# Reading an antibody interface on a DUF6900 domain-containing protein

A tryptophan, the only one in the target sequence, sits on a helix of this bacterial DUF6900 domain-containing protein. It belongs to a mostly helical binding site that also offers acidic side chains, nonpolar patches and a histidine in a loop.

Target sequence: MTNHITQTQKDQILAQIAKEDLHLETLETRKSDSLDFHDCAVWCIKSALEAAYEAGQQSTTKGDK

The binder is an antibody Fv, made of heavy and light variable domains.

Starting design: VH: EVQLVQSGAEVKKPGASVKVSCKASGYASISRVYHWVRQAPGQGLEWIGGILMKSGNTKYRQKFQGRVTMTADTSTSTVYMELSSLRSEDTAVYYCARASYIASEYRWVAPLTVWGQGTLVTVSS VL: DVQVTQSPSSLSASVGDRVTITCRSSQSVYEYYGYSMLSWYLHKPGKAPQLLIYEASRRYSGVPDRFSGSGSGTDFTLTISSLQPEDFATYYCMQSDYTLRTFGQGTKVEIK

Predicted structure:
Amino acid sequence: MTNHITQTQKDQILAQIAKEDLHLETLETRKSDSLDFHDCAVWCIKSALEAAYEAGQQSTTKGDK
Amino acid sequence: EVQLVQSGAEVKKPGASVKVSCKASGYASISRVYHWVRQAPGQGLEWIGGILMKSGNTKYRQKFQGRVTMTADTSTSTVYMELSSLRSEDTAVYYCARASYIASEYRWVAPLTVWGQGTLVTVSS
Amino acid sequence: DVQVTQSPSSLSASVGDRVTITCRSSQSVYEYYGYSMLSWYLHKPGKAPQLLIYEASRRYSGVPDRFSGSGSGTDFTLTISSLQPEDFATYYCMQSDYTLRTFGQGTKVEIK
Repeated sequence: MTNHITQTQKDQILAQIAKEDLHLETLETRKSDSLDFHDCAVWCIKSALEAAYEAGQQSTTKGDK
Repeated sequence: EVQLVQSGAEVKKPGASVKVSCKASGYASISRVYHWVRQAPGQGLEWIGGILMKSGNTKYRQKFQGRVTMTADTSTSTVYMELSSLRSEDTAVYYCARASYIASEYRWVAPLTVWGQGTLVTVSS
Repeated sequence: DVQVTQSPSSLSASVGDRVTITCRSSQSVYEYYGYSMLSWYLHKPGKAPQLLIYEASRRYSGVPDRFSGSGSGTDFTLTISSLQPEDFATYYCMQSDYTLRTFGQGTKVEIK
């Protein structure tokens, strides 16, 4: 089996991708529609999804060699 | 913790070369463009160039063409900038930064979202 | 080469003041799907630059709403609606196209 990152590490990576590519402060609910709902351009969404996919591939190959 | 970690300060004589490293830690992204930006004392920010880590493709400001070489090592998630034929006016803090991710066209025009801590390069006679 | 000029080069202001910084490019700034590739950065001594505004008018993550950007073509503006003590810094605009990126010369904002 490949190396697995911790849930904390995964959450940090996903939060960073959201910050860099979706320009979101947090992926946690702030229990307010005005804080939790966002307009995102499709090119930003694609960027974030591709970045997350790449990060997932890297985490499963880390330490294999 | 996600960050770009740069190599330490350098002191060089005129005519020498310097090579600064920038390692992506916590979250490495090989499909992003990594840029180098410098600030000389009392001056503003100056873009030097960028490299797409995955391919090694580079773009340089014309002023630095012929003196700068950028390289990448995807296995260590590290980009490098080498500046040759150093002059006193090359004394500056050198920053690496990476851009927002997107395939193809946007990656080369995207804003600079994560920055390294800076590396002071001093060129003194 | 694209030249980018900011105005003013420096200013002094009090907490609570409205501050306006302009950025002029010698050529029309590249547009991606109609959004100008013009960004604004904040730089404090001893720290790395921080992205404030991208695509001329969009605030980056965590940037207070007192910061706003506007403009198109060759003329762009950063506005700080009510200056705070932590806002003293040097501000840079940057134009981006596929061949190069150009920073303005910077605008130093000092608190009176």

Binder residues carry the prefix H: for the heavy chain or L: for the light chain and are numbered sequentially along each; target residues have no prefix. All structures and outcomes here are computed, with each effect judged at a predicted interface rather than measured.

## The heavy chain at E20 and D21

The first design makes the substitution H:R32H, and predicted target binding is diminished. In the starting design, H:R32 of CDR-H1, the heavy chain's first binding loop, forms salt bridges with E20 and D21. Histidine is shorter and mostly uncharged at neutral pH, so it probably cannot replace that pairing. The variant yields no reliable bound structure and is set aside.

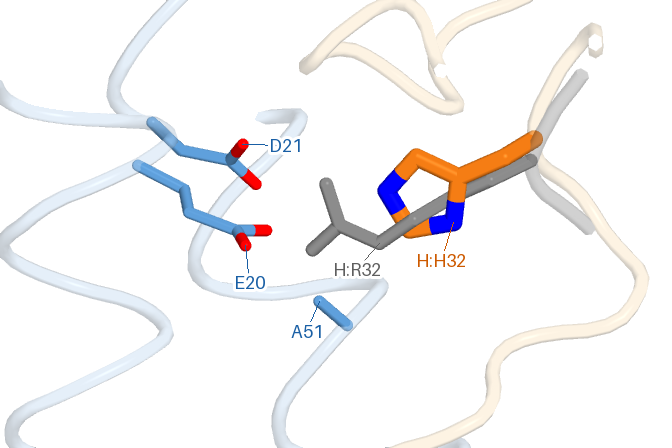
H:R32H is shown near E20, D21 and A51, with the old side chain gray, the new one orange and target residues blue. In every panel, a dashed line is a polar contact in that particular model; some don't hold up in repeat predictions, and the text doesn't count them.

In terms of predicted binding, H:R98D is a step backward from the starting design. H:R98, in CDR-H3, makes a salt bridge with E20. Aspartate would bring a negative charge toward this acidic residue, plausibly turning attraction into repulsion, although the new complex is too uncertain to show it. The arginine stays.

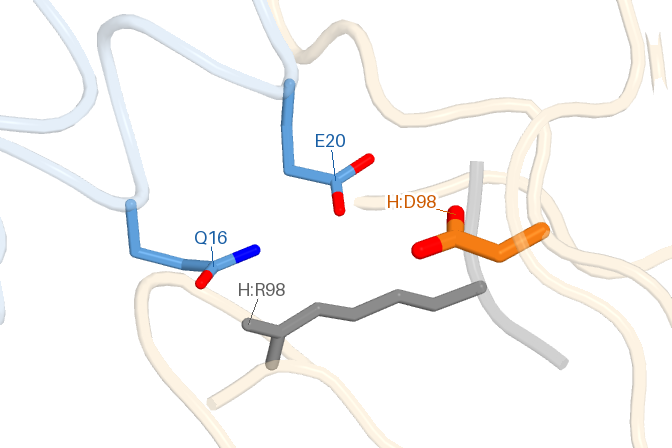
H:R98D is shown with target residues Q16 and E20.

## Around H23 and D21, and out to CDR-L3

One would expect the L:Y54Q design to bind the target more tightly than the starting design. This framework tyrosine hydrogen-bonds to H23 and rests against it, and glutamine does both as well. Nearby, L:R58 gains a hydrogen bond to H23, while L:Y60 loses its bond to the K19 backbone. The slimmer side chain may let its neighbors settle better around the histidine. This becomes the best design so far, and L:Y54Q is carried forward.

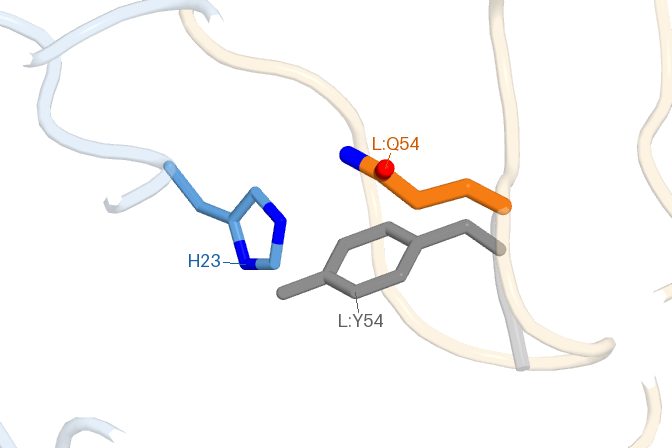
L:Y54Q is shown beside target residue H23.

Per the model, H:R32Y probably impairs recognition of the target severely. In the best design so far, H:R32 pairs with D21; with tyrosine, the binder cannot be placed with confidence. Like histidine, tyrosine offers a ring in place of a flexible, positively charged side chain, which suggests that charge and reach matter here. H:R32 is retained.

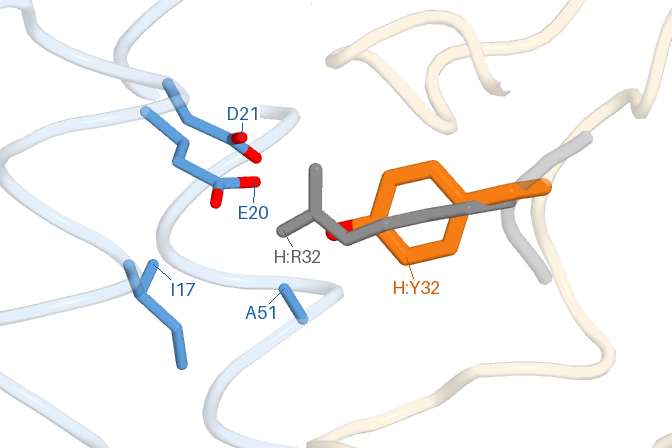
H:R32Y is shown among target residues I17, E20, D21 and A51.

Under L:L100Q, computed affinity for the target holds about steady. Neither leucine nor glutamine makes a lasting target contact from this CDR-L3 position, which probably explains why the change in polarity matters so little. The substitution is not kept.

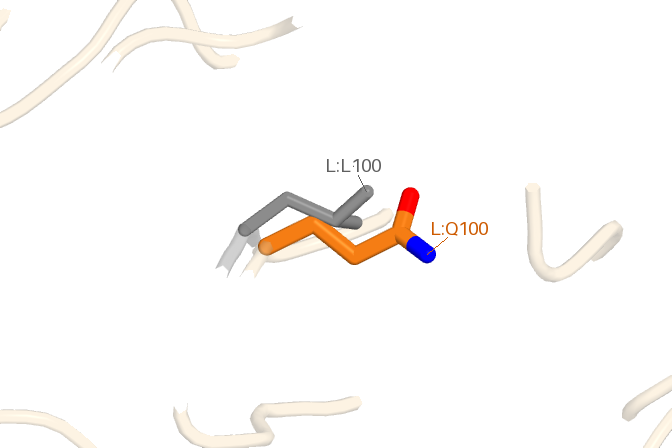
L:L100Q is shown with no target residue close enough to draw.

## The helix from S47 to Q58

With H:A28Y, predicted target binding is diminished. H:A28 in CDR-H1 hydrogen-bonds to Q58 through its backbone. Tyrosine keeps that bond and adds packing against I17 and A51; elsewhere, H:Y101 gains contact with W43 and L:S61 a hydrogen bond to E25. These gains do not explain the loss, and they show that added contacts need not improve a design. Alanine stays.

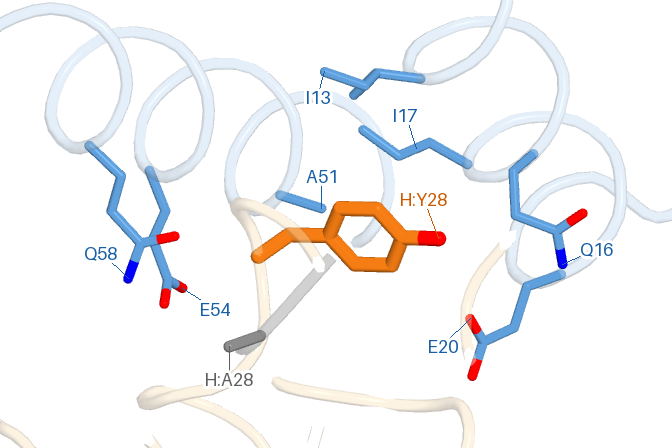
H:A28Y is shown near I17, A51 and Q58, with the old binder laid onto the new pose.

For modelled binding, H:I102K is a large step backward from the best design so far. This CDR-H3 isoleucine lies against E50 and A51 while its backbone hydrogen-bonds to S47. Lysine might look like a partner for E50, but no dependable complex emerges. A likely reading is that this spot suits compact nonpolar packing better than a long, charged side chain. The substitution is dropped.

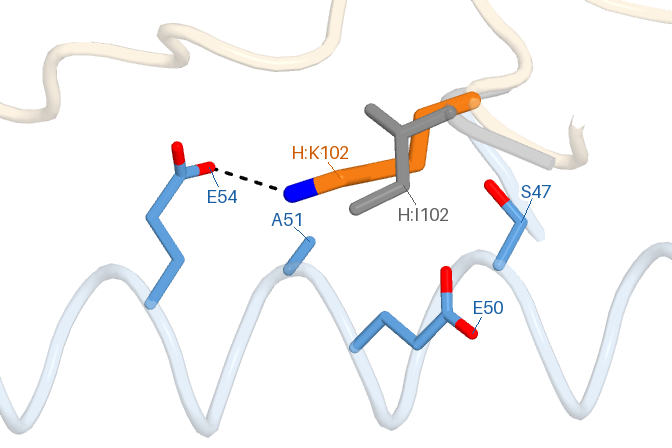
H:I102K is shown with target residues S47, E50, A51 and E54.

## The light-chain loops at K19 and W43

The L:Y60E design would be expected to bind about as tightly as the best design so far. The CDR-L2 tyrosine now only grazes Q16, K19 and E20. Glutamate makes a hydrogen bond to H23, but neighboring L:S61 loses its packing against K19 and its bond to the L24 backbone. Gain and loss may cancel, and tyrosine is retained.

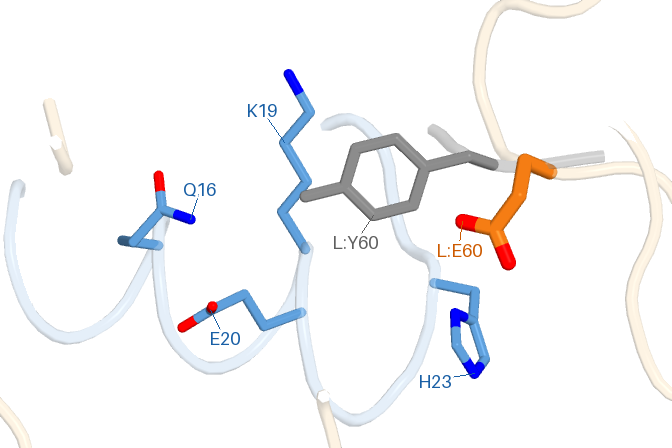
L:Y60E is shown with target residues Q16, K19, E20 and H23.

According to the model, L:Y33R probably leaves recognition of the target intact. The CDR-L1 tyrosine leans on the tryptophan, W43, and so does arginine. Its flat guanidinium group and aliphatic stem can both lie against an aromatic ring, which may make it an adequate stand-in. The substitution is not carried forward.

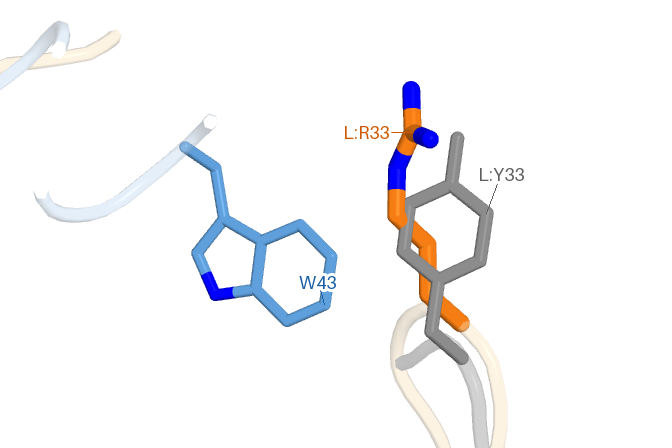
L:Y33R is shown beside target residue W43.

## The heavy-chain loops across the helices

Under H:S100M, predicted affinity goes down. The small CDR-H3 serine sits against E20, whereas methionine reaches D21, H23 and C44. CDR-H1 contacts change too: H:Y27 leaves I17 and picks up Q58 and S59, and H:A28 meets A51. The larger side chain may push the binder into a less favorable seat, and serine stays.

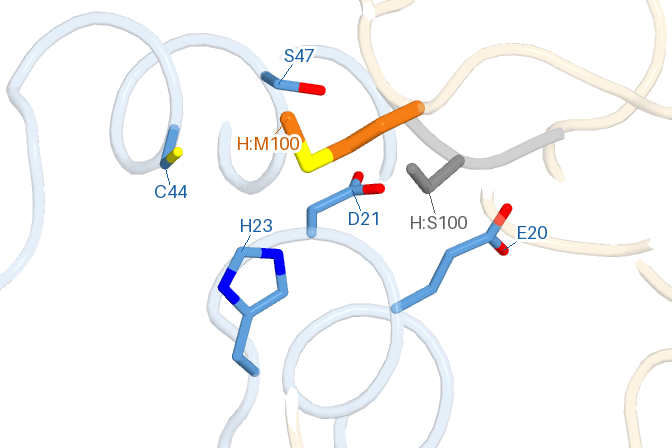
H:S100M is shown among target residues E20, D21, H23, C44 and S47.

With H:I102V, computed target binding is essentially preserved. Valine keeps isoleucine's backbone hydrogen bond to S47 and its packing against E50 and A51, and also rests on S47. Set beside the lysine result, this suggests that branched, nonpolar character matters more than the extra carbon. The best design so far keeps isoleucine.

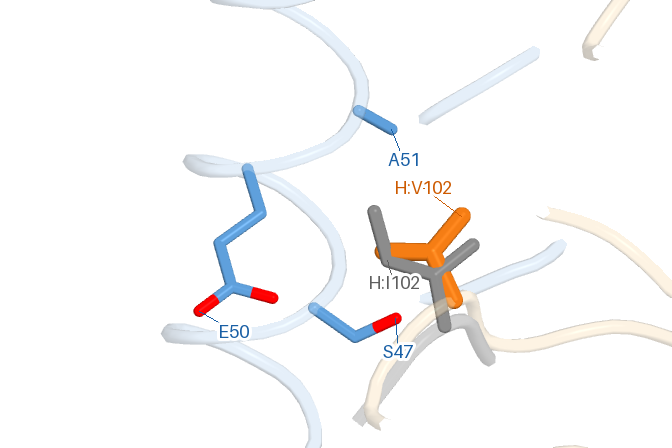
H:I102V is shown with target residues S47, E50 and A51.

In predicted binding, H:Y27F is a step backward. This CDR-H1 tyrosine covers the nonpolar residues I13, I17 and A55. Phenylalanine keeps I13 and A55 but trades I17 for Q58 and S59. Removing the hydroxyl may shift the ring, although no hydrogen bond from that group to the target is seen. H:S100M also loses this I17 contact, a hint that it is useful. Tyrosine stays.

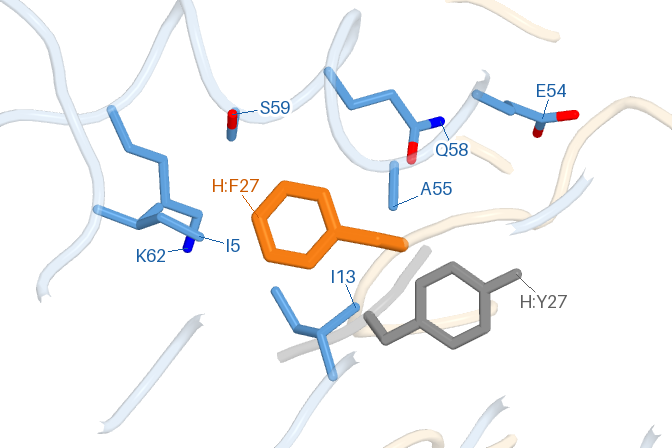
H:Y27F is shown near target residues I13, A55, Q58 and S59.

One would expect the H:A99Q design to bind more tightly than the best design so far. Alanine at this CDR-H3 position has no persistent target contact, and glutamine only brushes E20. Meanwhile H:I102 gains packing against S47, and L:Q54 loses its packing against H23. The contacts offer no clear explanation, though an indirect effect on loop shape is possible. H:A99Q is carried forward alongside L:Y54Q.

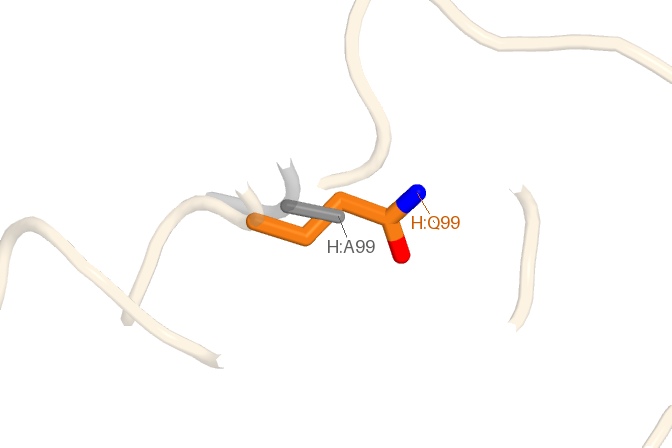
H:A99Q is shown with no target residue near enough to appear.

Per the model, H:Y101H probably enhances recognition of the target. The CDR-H3 tyrosine contacts D21 and C44, hydrogen-bonds to H23, and bonds to D21 through its own backbone. Histidine gives up the H23 bond, keeps the rest, and adds a hydrogen bond to the D21 backbone and packing against S47. Its smaller, polar ring may fit this space more closely. The substitution joins the best design so far, in which H:Y106 now also meets C44.

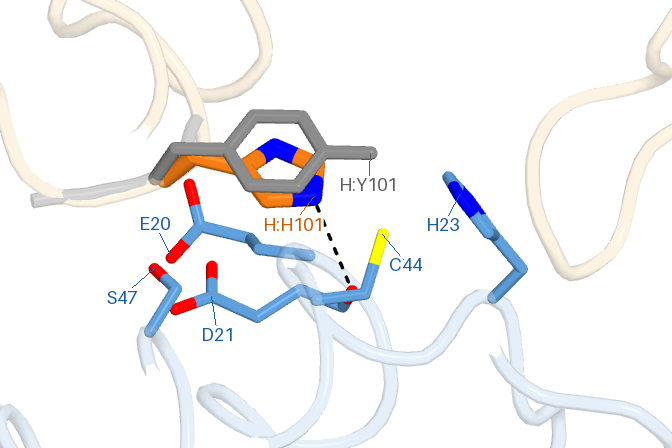
H:Y101H is shown among target residues E20, D21, H23, C44 and S47.

Under H:R98N, modelled affinity falls sharply. H:R98 still forms its salt bridge with E20, and the asparagine variant has no trustworthy bound arrangement. Because asparagine is neutral, repulsion alone cannot explain both this result and that of H:R98D. Losing arginine's positive charge and reach fits both, and arginine is retained.

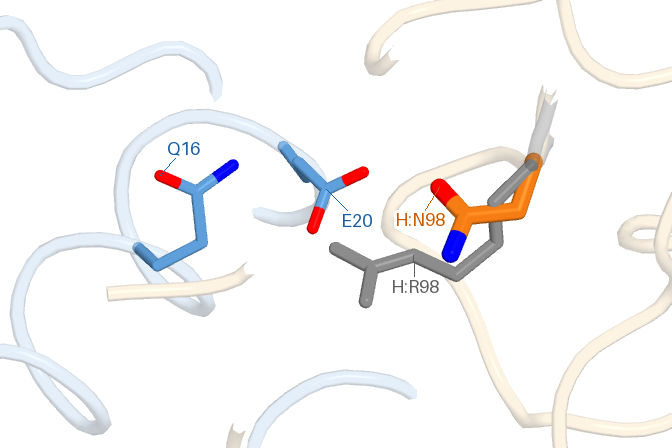
H:R98N is shown near Q16 and E20, with the variant laid onto the earlier design's pose.

With H:A28Q, predicted target binding is roughly preserved. Alanine now makes only glancing contact with Q58, while glutamine hydrogen-bonds to it through the binder's backbone, which requires no particular side chain. Flexible glutamine may be easier to accommodate than the tyrosine tried earlier, but it brings no clear benefit and is not kept.

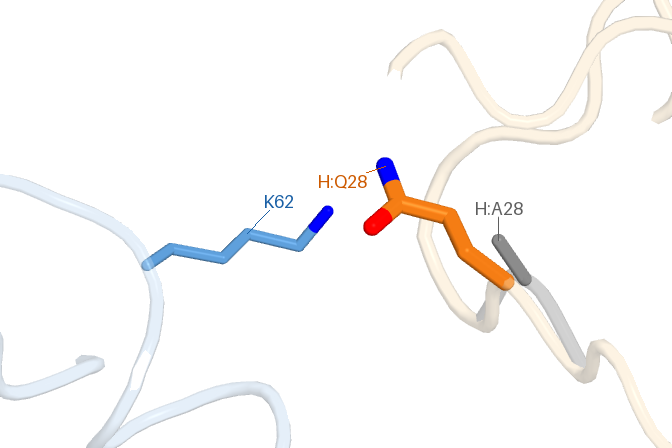
H:A28Q is shown with target residue K62.

## The interface as a whole

The best design overall combines L:Y54Q, H:A99Q and H:Y101H. It is predicted to bind far better than the starting design, with moderate confidence in the modelled interface.

Final design: VH: EVQLVQSGAEVKKPGASVKVSCKASGYASISRVYHWVRQAPGQGLEWIGGILMKSGNTKYRQKFQGRVTMTADTSTSTVYMELSSLRSEDTAVYYCARQSHIASEYRWVAPLTVWGQGTLVTVSS VL: DVQVTQSPSSLSASVGDRVTITCRSSQSVYEYYGYSMLSWYLHKPGKAPQLLIQEASRRYSGVPDRFSGSGSGTDFTLTISSLQPEDFATYYCMQSDYTLRTFGQGTKVEIK

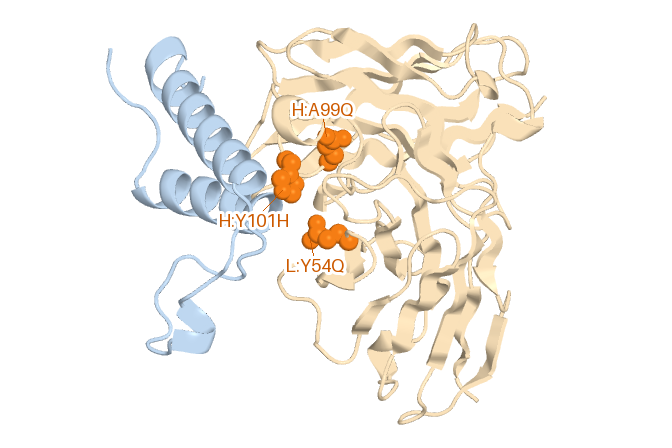
The final complex is shown with the target pale blue, the binder pale orange and side chains that differ from the start as orange spheres.

The predictions favor a binder that meets the target's adjacent acids with arginines, H:R32 at D21 and H:R98 at E20. Around them, they favor tyrosine at H:27 against I13 and I17, a small residue at H:100, histidine at H:101, and isoleucine or valine at H:102 against S47 and E50. Glutamine is preferred at L:54 and H:99, possibly for indirect reasons. The final model also pairs H:S31 with E54, H:E105 with K46, H:Y106 with W43 and H:T113 with E20, though no substitution tests these contacts.

Positions L:33, L:60 and L:100 tolerate the replacements tried, and H:28 accepts glutamine. The predictions argue against replacing either key arginine, putting lysine at H:102, removing the hydroxyl at H:27, or seeking extra contact with tyrosine at H:28 or methionine at H:100.